# Nanobody mutations at the surface of a DUF2442 protein

The nanobody in this example covers a surface of strands, helices and loops on a DUF2442 domain-containing protein from Cyanobacteriota. Hydrophobic patches lie there among charged side chains, many of them acidic. All structures and mutational effects described here come from computational prediction and assessment of the interface, not from measurement.

Target sequence: MLYKITKLTIEADHKLRIFYANESNIVVDFNPIIEKGGVLSKLAAPEFFAQVSIGESGRYIQWPEEIEFCADALWFESHPKDNKFQASNEELLTK

Starting nanobody: EVQVVESGGGLVQPGGSLRLSCAASGFTLSIFGYGVAWYRQAPGNQHERVAIIFYDGETEYPDSVKGRFTISRDNAKNTGYLQMNSLKSEDTAVYYCARRDLGGVRSPYEDYWGQGTQVTVSS

Predicted starting complex, target first:
Amino acid sequence: MLYKITKLTIEADHKLRIFYANESNIVVDFNPIIEKGGVLSKLAAPEFFAQVSIGESGRYIQWPEEIEFCADALWFESHPKDNKFQASNEELLTK
Amino acid sequence: EVQVVESGGGLVQPGGSLRLSCAASGFTLSIFGYGVAWYRQAPGNQHERVAIIFYDGETEYPDSVKGRFTISRDNAKNTGYLQMNSLKSEDTAVYYCARRDLGGVRSPYEDYWGQGTQVTVSS
């Protein structure tokens, strides 16, 4: 079943609480992405971080500058045992 | 080693159709965490995404092309497609295929862009 995001709340230190239609929520820390630099470093600014929105049908989140994250990928980072798709790049590297 | 190459552009009259292709090499189009997208850019404008197909096969389009453009893929050929119908002069642009890394916060977050193919719609 595809995961759909229904609500976002911004928490301190570049964290985002993400609510899903399955009535669960997760907290995602965006500091690892911010540390990659380039356009992603814009997420460090509170005013830019606050521009986050839910994409059409709740299937991704987005910021300006084409910064997007898939709802399923965010869920599976917190719930790797639920991932029934092909292995992620990290899983492929560890094999 | 990772590459996307566009083809199928050209000159077409208003109301006509074109089918663009996006041949991928060095990676698999239907891998978790990735999507294939088509963007366009006309001179003097910022680029605009006109279609995306996600790893699970879902698609999205902006209102400017919804109902006229269809993105698809053939996983056996590792190729994406953009069918463009009812073309208008405002669709004139260079069209780019992109592989989007839509993974989580620990993903490499590496996108790859093709070199583009010109689409010109003129009477």

Residues are numbered sequentially along each chain, without an antibody numbering scheme. Each mutant is made from, and compared with, the best design so far.

## 1. Y109K

Y109K gives a large predicted loss. In CDR3, Tyr109 rests against target Ile33, Leu40 and Phe69 and hydrogen-bonds to the backbone of Glu68. The mutant cannot be placed reliably, plausibly because burying a charge in this hydrophobic patch is costly.

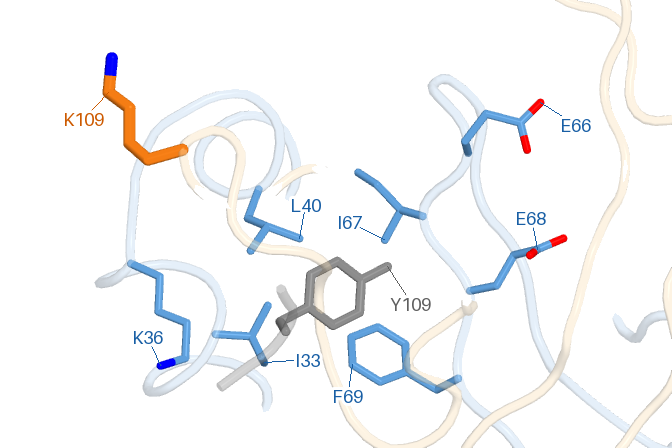
Y109K overlaid on the earlier pose, with the old side chain gray, the new one orange and target residues, including Ile33, Leu40 and Phe69, blue. In every panel, a dashed line is a polar contact in that particular model; only those that persist from model to model count as bonds in the text.

## 2. R100K+V105F+Y109G

R100K+V105F+Y109G leaves the modelled interaction about unchanged and is not kept. Lys100 preserves the salt bridges to target Glu66 and Glu68 but drops a backbone hydrogen bond. Gly109 gives up the tyrosine's contacts, while Phe105 adds target Pro32 to the valine's hydrophobic partners and binder Leu102 reaches target Phe69. The added packing may offset the missing ring.

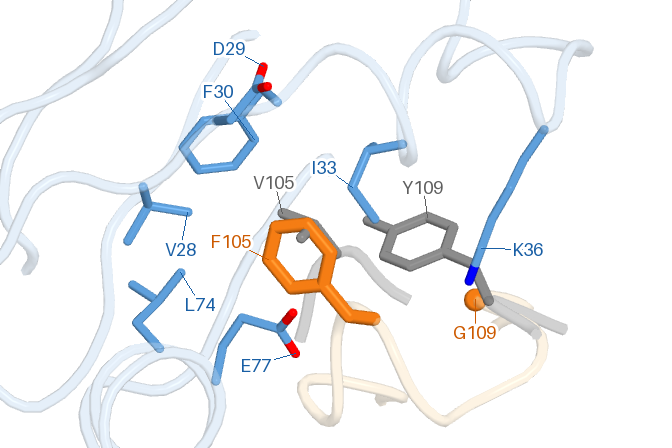
V105F and Y109G with target Val28, Phe30, Ile33 and Glu77.

## 3. Y55K+G104T+R106Y

With Y55K+G104T+R106Y, the modelled interaction gets much weaker. Originally, Tyr55 hydrogen-bonds to target Asp72 and touches Phe85, Gly104 grazes the surface, and Arg106 lies against target Glu77. No dependable complex emerges, and the three effects cannot be separated.

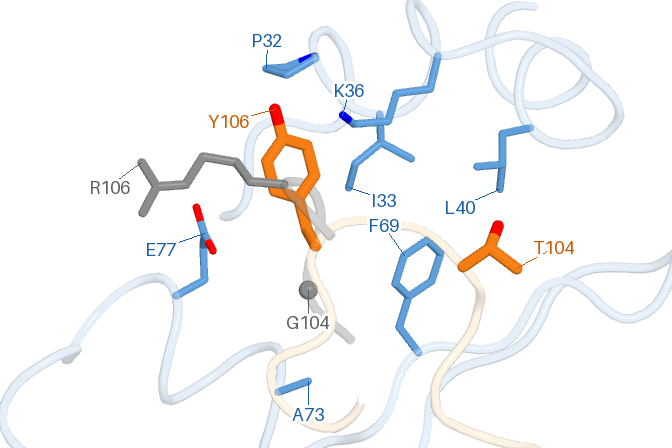
R106Y and G104T with target Ile33, Phe69, Ala73 and Glu77.

## 4. L102M

L102M brings a predicted loss. Leu102 in CDR3 leans on target Glu68 and makes a backbone-to-backbone hydrogen bond with Cys70. Methionine is also hydrophobic, though more flexible; the mutant's placement is uncertain, and the contacts leave the loss unexplained.

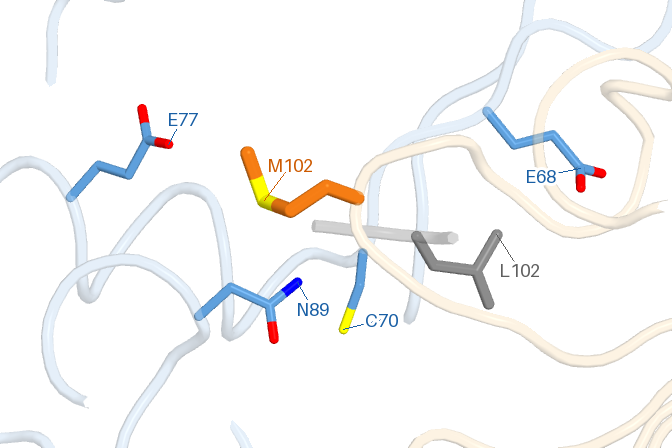
L102M overlaid on the earlier pose, with target Glu68 and Cys70.

## 5. E60H+R100K+L102M

E60H+R100K+L102M produces a large predicted gain and becomes the best design so far. In CDR2, Glu60 sits close to target Glu56, a like charge. His60 presumably relieves that repulsion while lying against target Glu56, Arg59 and Tyr60. Lys100 keeps a salt bridge to target Glu66, and Met102 retains the backbone hydrogen bond while extending its packing to target Tyr60 and Cys70.

No single mutation can be credited. Since L102M alone is unfavorable, either its effect depends on its companions or they outweigh it.

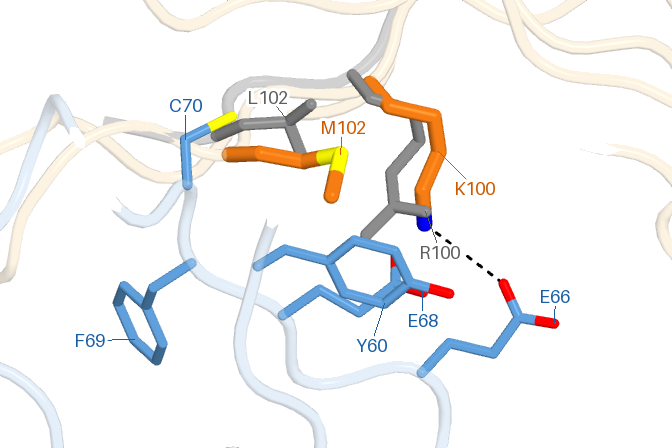
L102M and R100K with target Tyr60, Glu66, Glu68 and Cys70.

## 6. G103Y

G103Y greatly weakens the modelled interaction. Gly103 only brushes target Phe69 and Ala73, and tyrosine adds little contact. Meanwhile, binder Tyr39, Phe54 and His60 lose interactions with target Glu66, Cys70 and Tyr60, respectively, suggesting that accommodating the ring disturbs the wider interface.

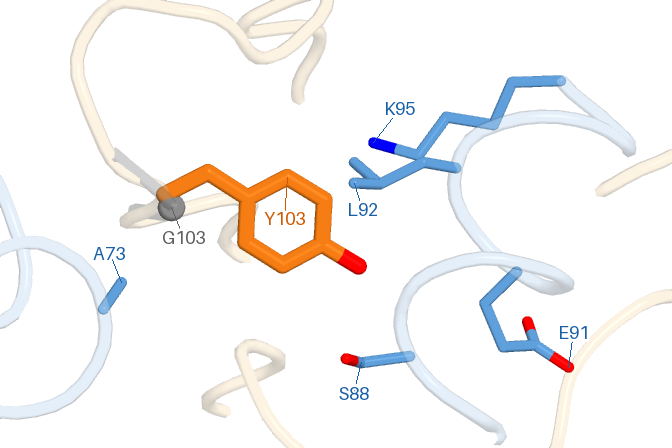
G103Y with target Ala73, Ser88, Glu91 and Leu92.

## 7. D56S

For D56S, the predicted loss is large. Asp56 in CDR2 forms a salt bridge with target Arg59, whereas neutral serine finds no lasting partner. Packing against target Cys70 and Asp72 also diminishes, so the charge pair may help position its neighbors.

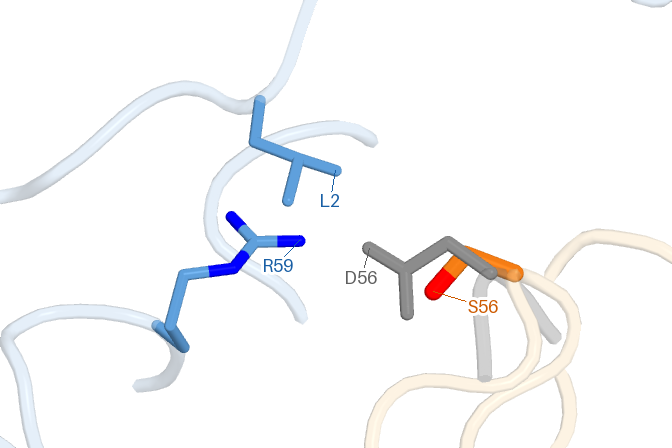
D56S with target Leu2 and Arg59.

## 8. S107W

S107W makes essentially no predicted difference, and serine stays. The backbone of Ser107 hydrogen-bonds to target Lys36, which tryptophan merely skims. The larger side chain apparently finds nothing useful to cover.

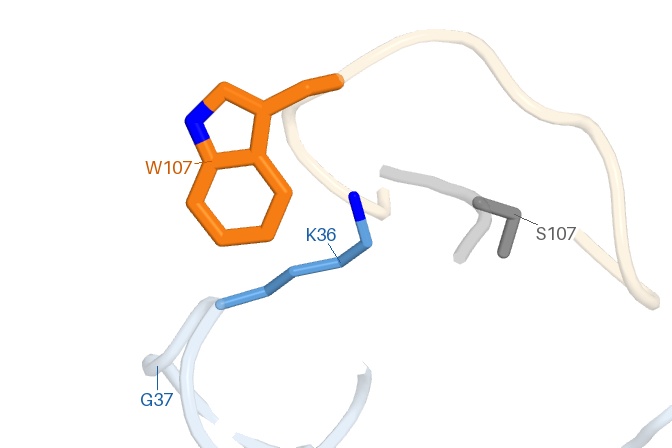
S107W with target Lys36 and Gly37, the old binder overlaid on the new pose.

## 9. F54K

F54K makes the modelled interaction much weaker, with no reliable binding arrangement. The ring of Phe54 in CDR2 fits against target Arg59, Tyr60 and Cys70. Lysine removes that flat surface and probably brings a positive charge near the arginine.

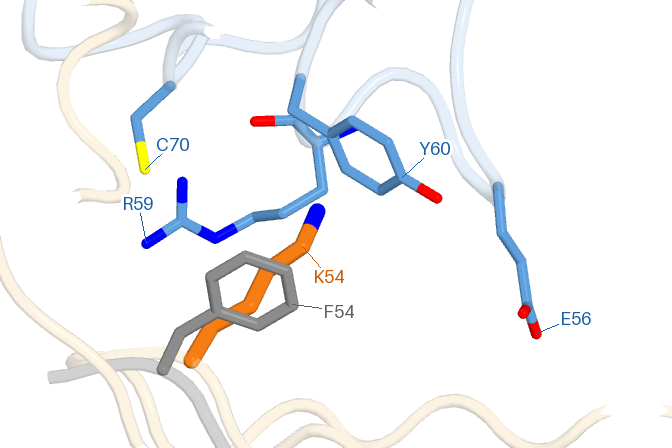
F54K overlaid on the earlier pose, with target Arg59, Tyr60 and Cys70.

## 10. D101K

D101K causes a large predicted loss and leaves the complex poorly defined. Asp101 has only a marginal contact with target Glu68, so direct contacts do not explain the result. The aspartate may instead support the shape of CDR3.

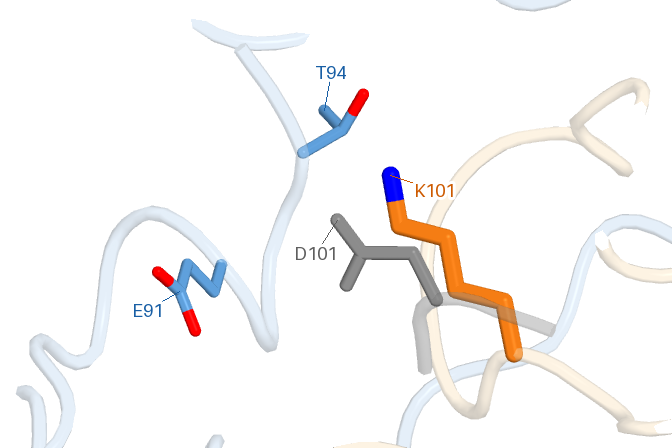
D101K with target Glu91 and Thr94.

## 11. F32S

With F32S, the modelled interaction weakens sharply. Phe32 in CDR1 nestles against target Ala73, Phe76, Phe85 and Asn89. Serine is probably too small and polar to cover this largely hydrophobic patch, and the mutant has no trustworthy placement.

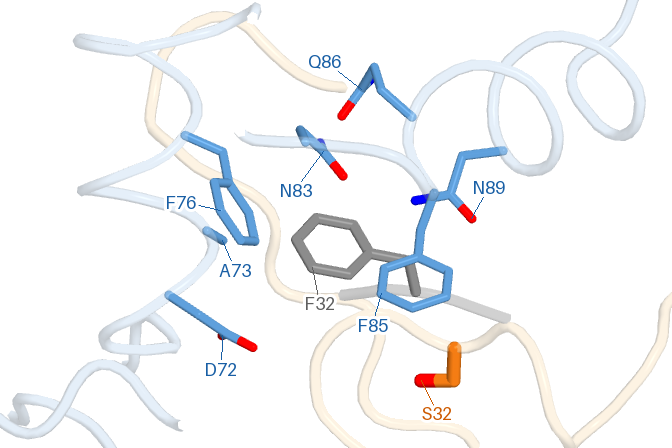
F32S overlaid on the earlier pose, with target Ala73, Phe76 and Phe85.

## 12. Y61H+V105K+E110R

Y61H+V105K+E110R yields a large predicted loss and no well-defined complex. Binder Tyr61 and Glu110 have little or no target contact, while Val105 sits on target Val28 and Phe30. A charge on that nonpolar surface is a plausible cause, although V105K is not tested alone.

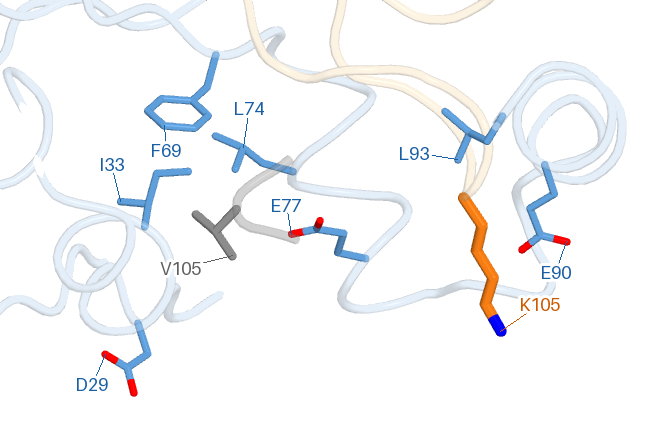
V105K overlaid on the earlier pose, with target Ile33, Phe69, Leu74 and Glu77.

## 13. D56Y

D56Y leaves the modelled interaction far weaker. Tyr56 touches target Leu2 and Arg59 but cannot replace the salt bridge, and binder Phe54 and Tyr55 lose packing. Together with D56S, this suggests that the position needs its negative charge.

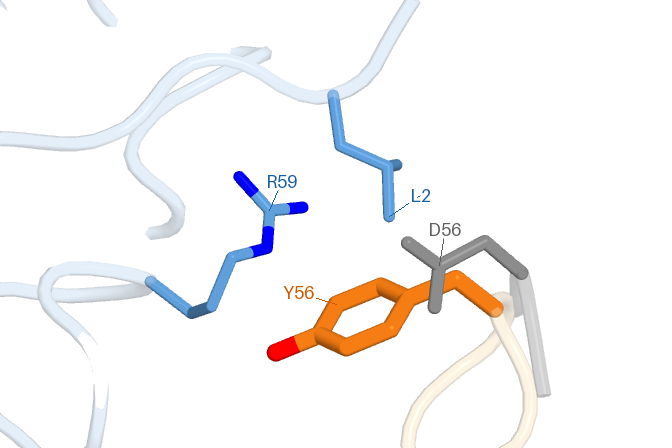
D56Y with target Leu2 and Arg59.

## 14. G103P

G103P results in a large predicted loss, with the binder's position uncertain. Gly103 makes little contact itself but adjoins Met102, whose backbone pairs with target Cys70. Proline's ring restricts the main chain and may forbid the conformation needed there.

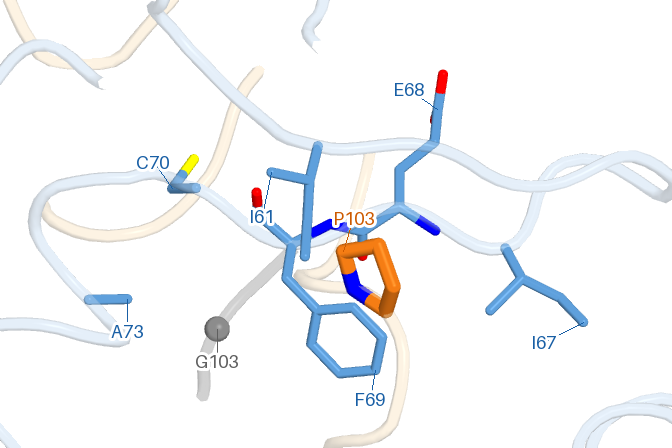
G103P overlaid on the earlier pose, with target Phe69, Cys70 and Ala73.

## 15. I31E

I31E strengthens the modelled interaction and is carried into the best design so far. Ile31 in CDR1 touches target Asn89 and Leu92, near the chain's end, whereas Glu31 has no persistent contact. Glutamate may suit an exposed position better, but no new contact accounts for the gain.

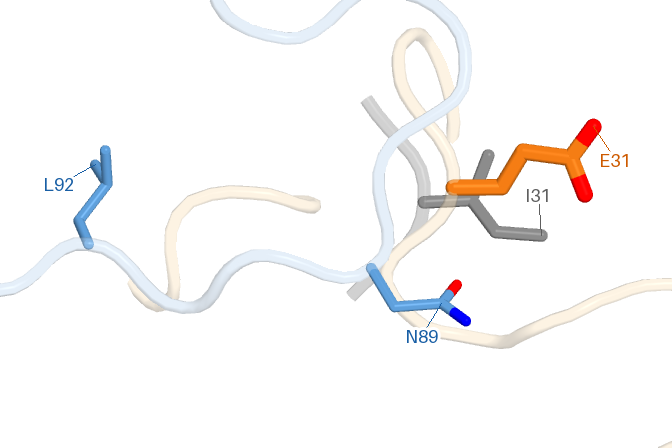
I31E with target Asn89 and Leu92.

## 16. G103V

G103V leads to a large predicted loss. Unlike glycine, valine presses against target Phe76 and Phe85, but the binder shifts: Phe32 leaves target Ala73 and Phe76, and Tyr39 loses its hydrogen bond to target Glu66. With tyrosine and proline also unfavorable, glycine's small size or backbone freedom seems important.

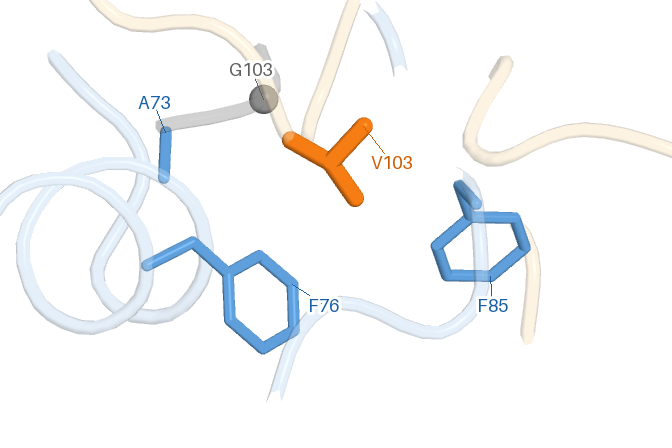
G103V with target Ala73, Phe76 and Phe85, the old binder overlaid on the new pose.

## The resulting design

The best design overall is mutant 15, which carries I31E+E60H+R100K+L102M. It shows a large predicted gain over the start, and its interface is modelled with confidence.

Final sequence: EVQVVESGGGLVQPGGSLRLSCAASGFTLSEFGYGVAWYRQAPGNQHERVAIIFYDGETHYPDSVKGRFTISRDNAKNTGYLQMNSLKSEDTAVYYCARKDMGGVRSPYEDYWGQGTQVTVSS

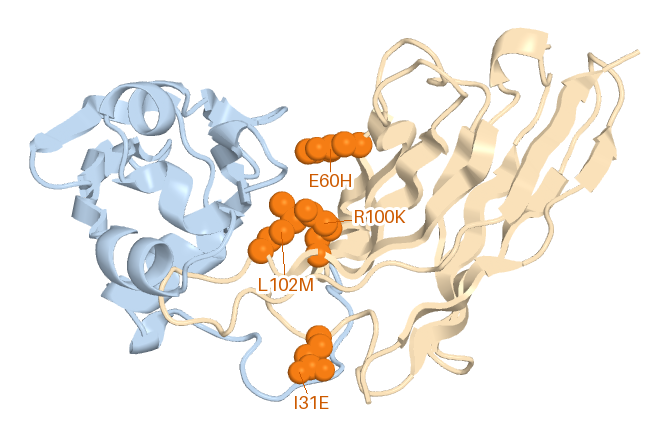
The final complex, with the target pale blue, the binder pale orange and the side chains that differ from the start as orange spheres.

## What this target wants from a binder

The predictions favor nonpolar cover on three parts of the target. Binder Phe32 covers target Ala73, Phe76 and Phe85; binder Phe54 and Met102 cover target Tyr60 and Cys70; and binder Val105 and Tyr109 cover the patch around target Phe30, Ile33 and Phe69. Aromatic rings suit binder positions 32 and 54, while the ring at 109 is dispensable in one combination that includes Phe105.

Around these patches, the models favor complementary charge: binder Asp56 and Glu58 facing target Arg59, and binder Arg49 and Lys100 near target Glu66 and Glu68. Histidine is preferred to glutamate at binder position 60, at least alongside Lys100 and Met102, and glutamate to isoleucine at position 31. CDR3 fares best with Asp101 and Gly103 flanking its backbone hydrogen bond to target Cys70.

The predictions argue against placing lysine on the hydrophobic patches, removing the charge of binder Asp56, reversing that of Asp101, or replacing Gly103, even with a residue that makes more contact.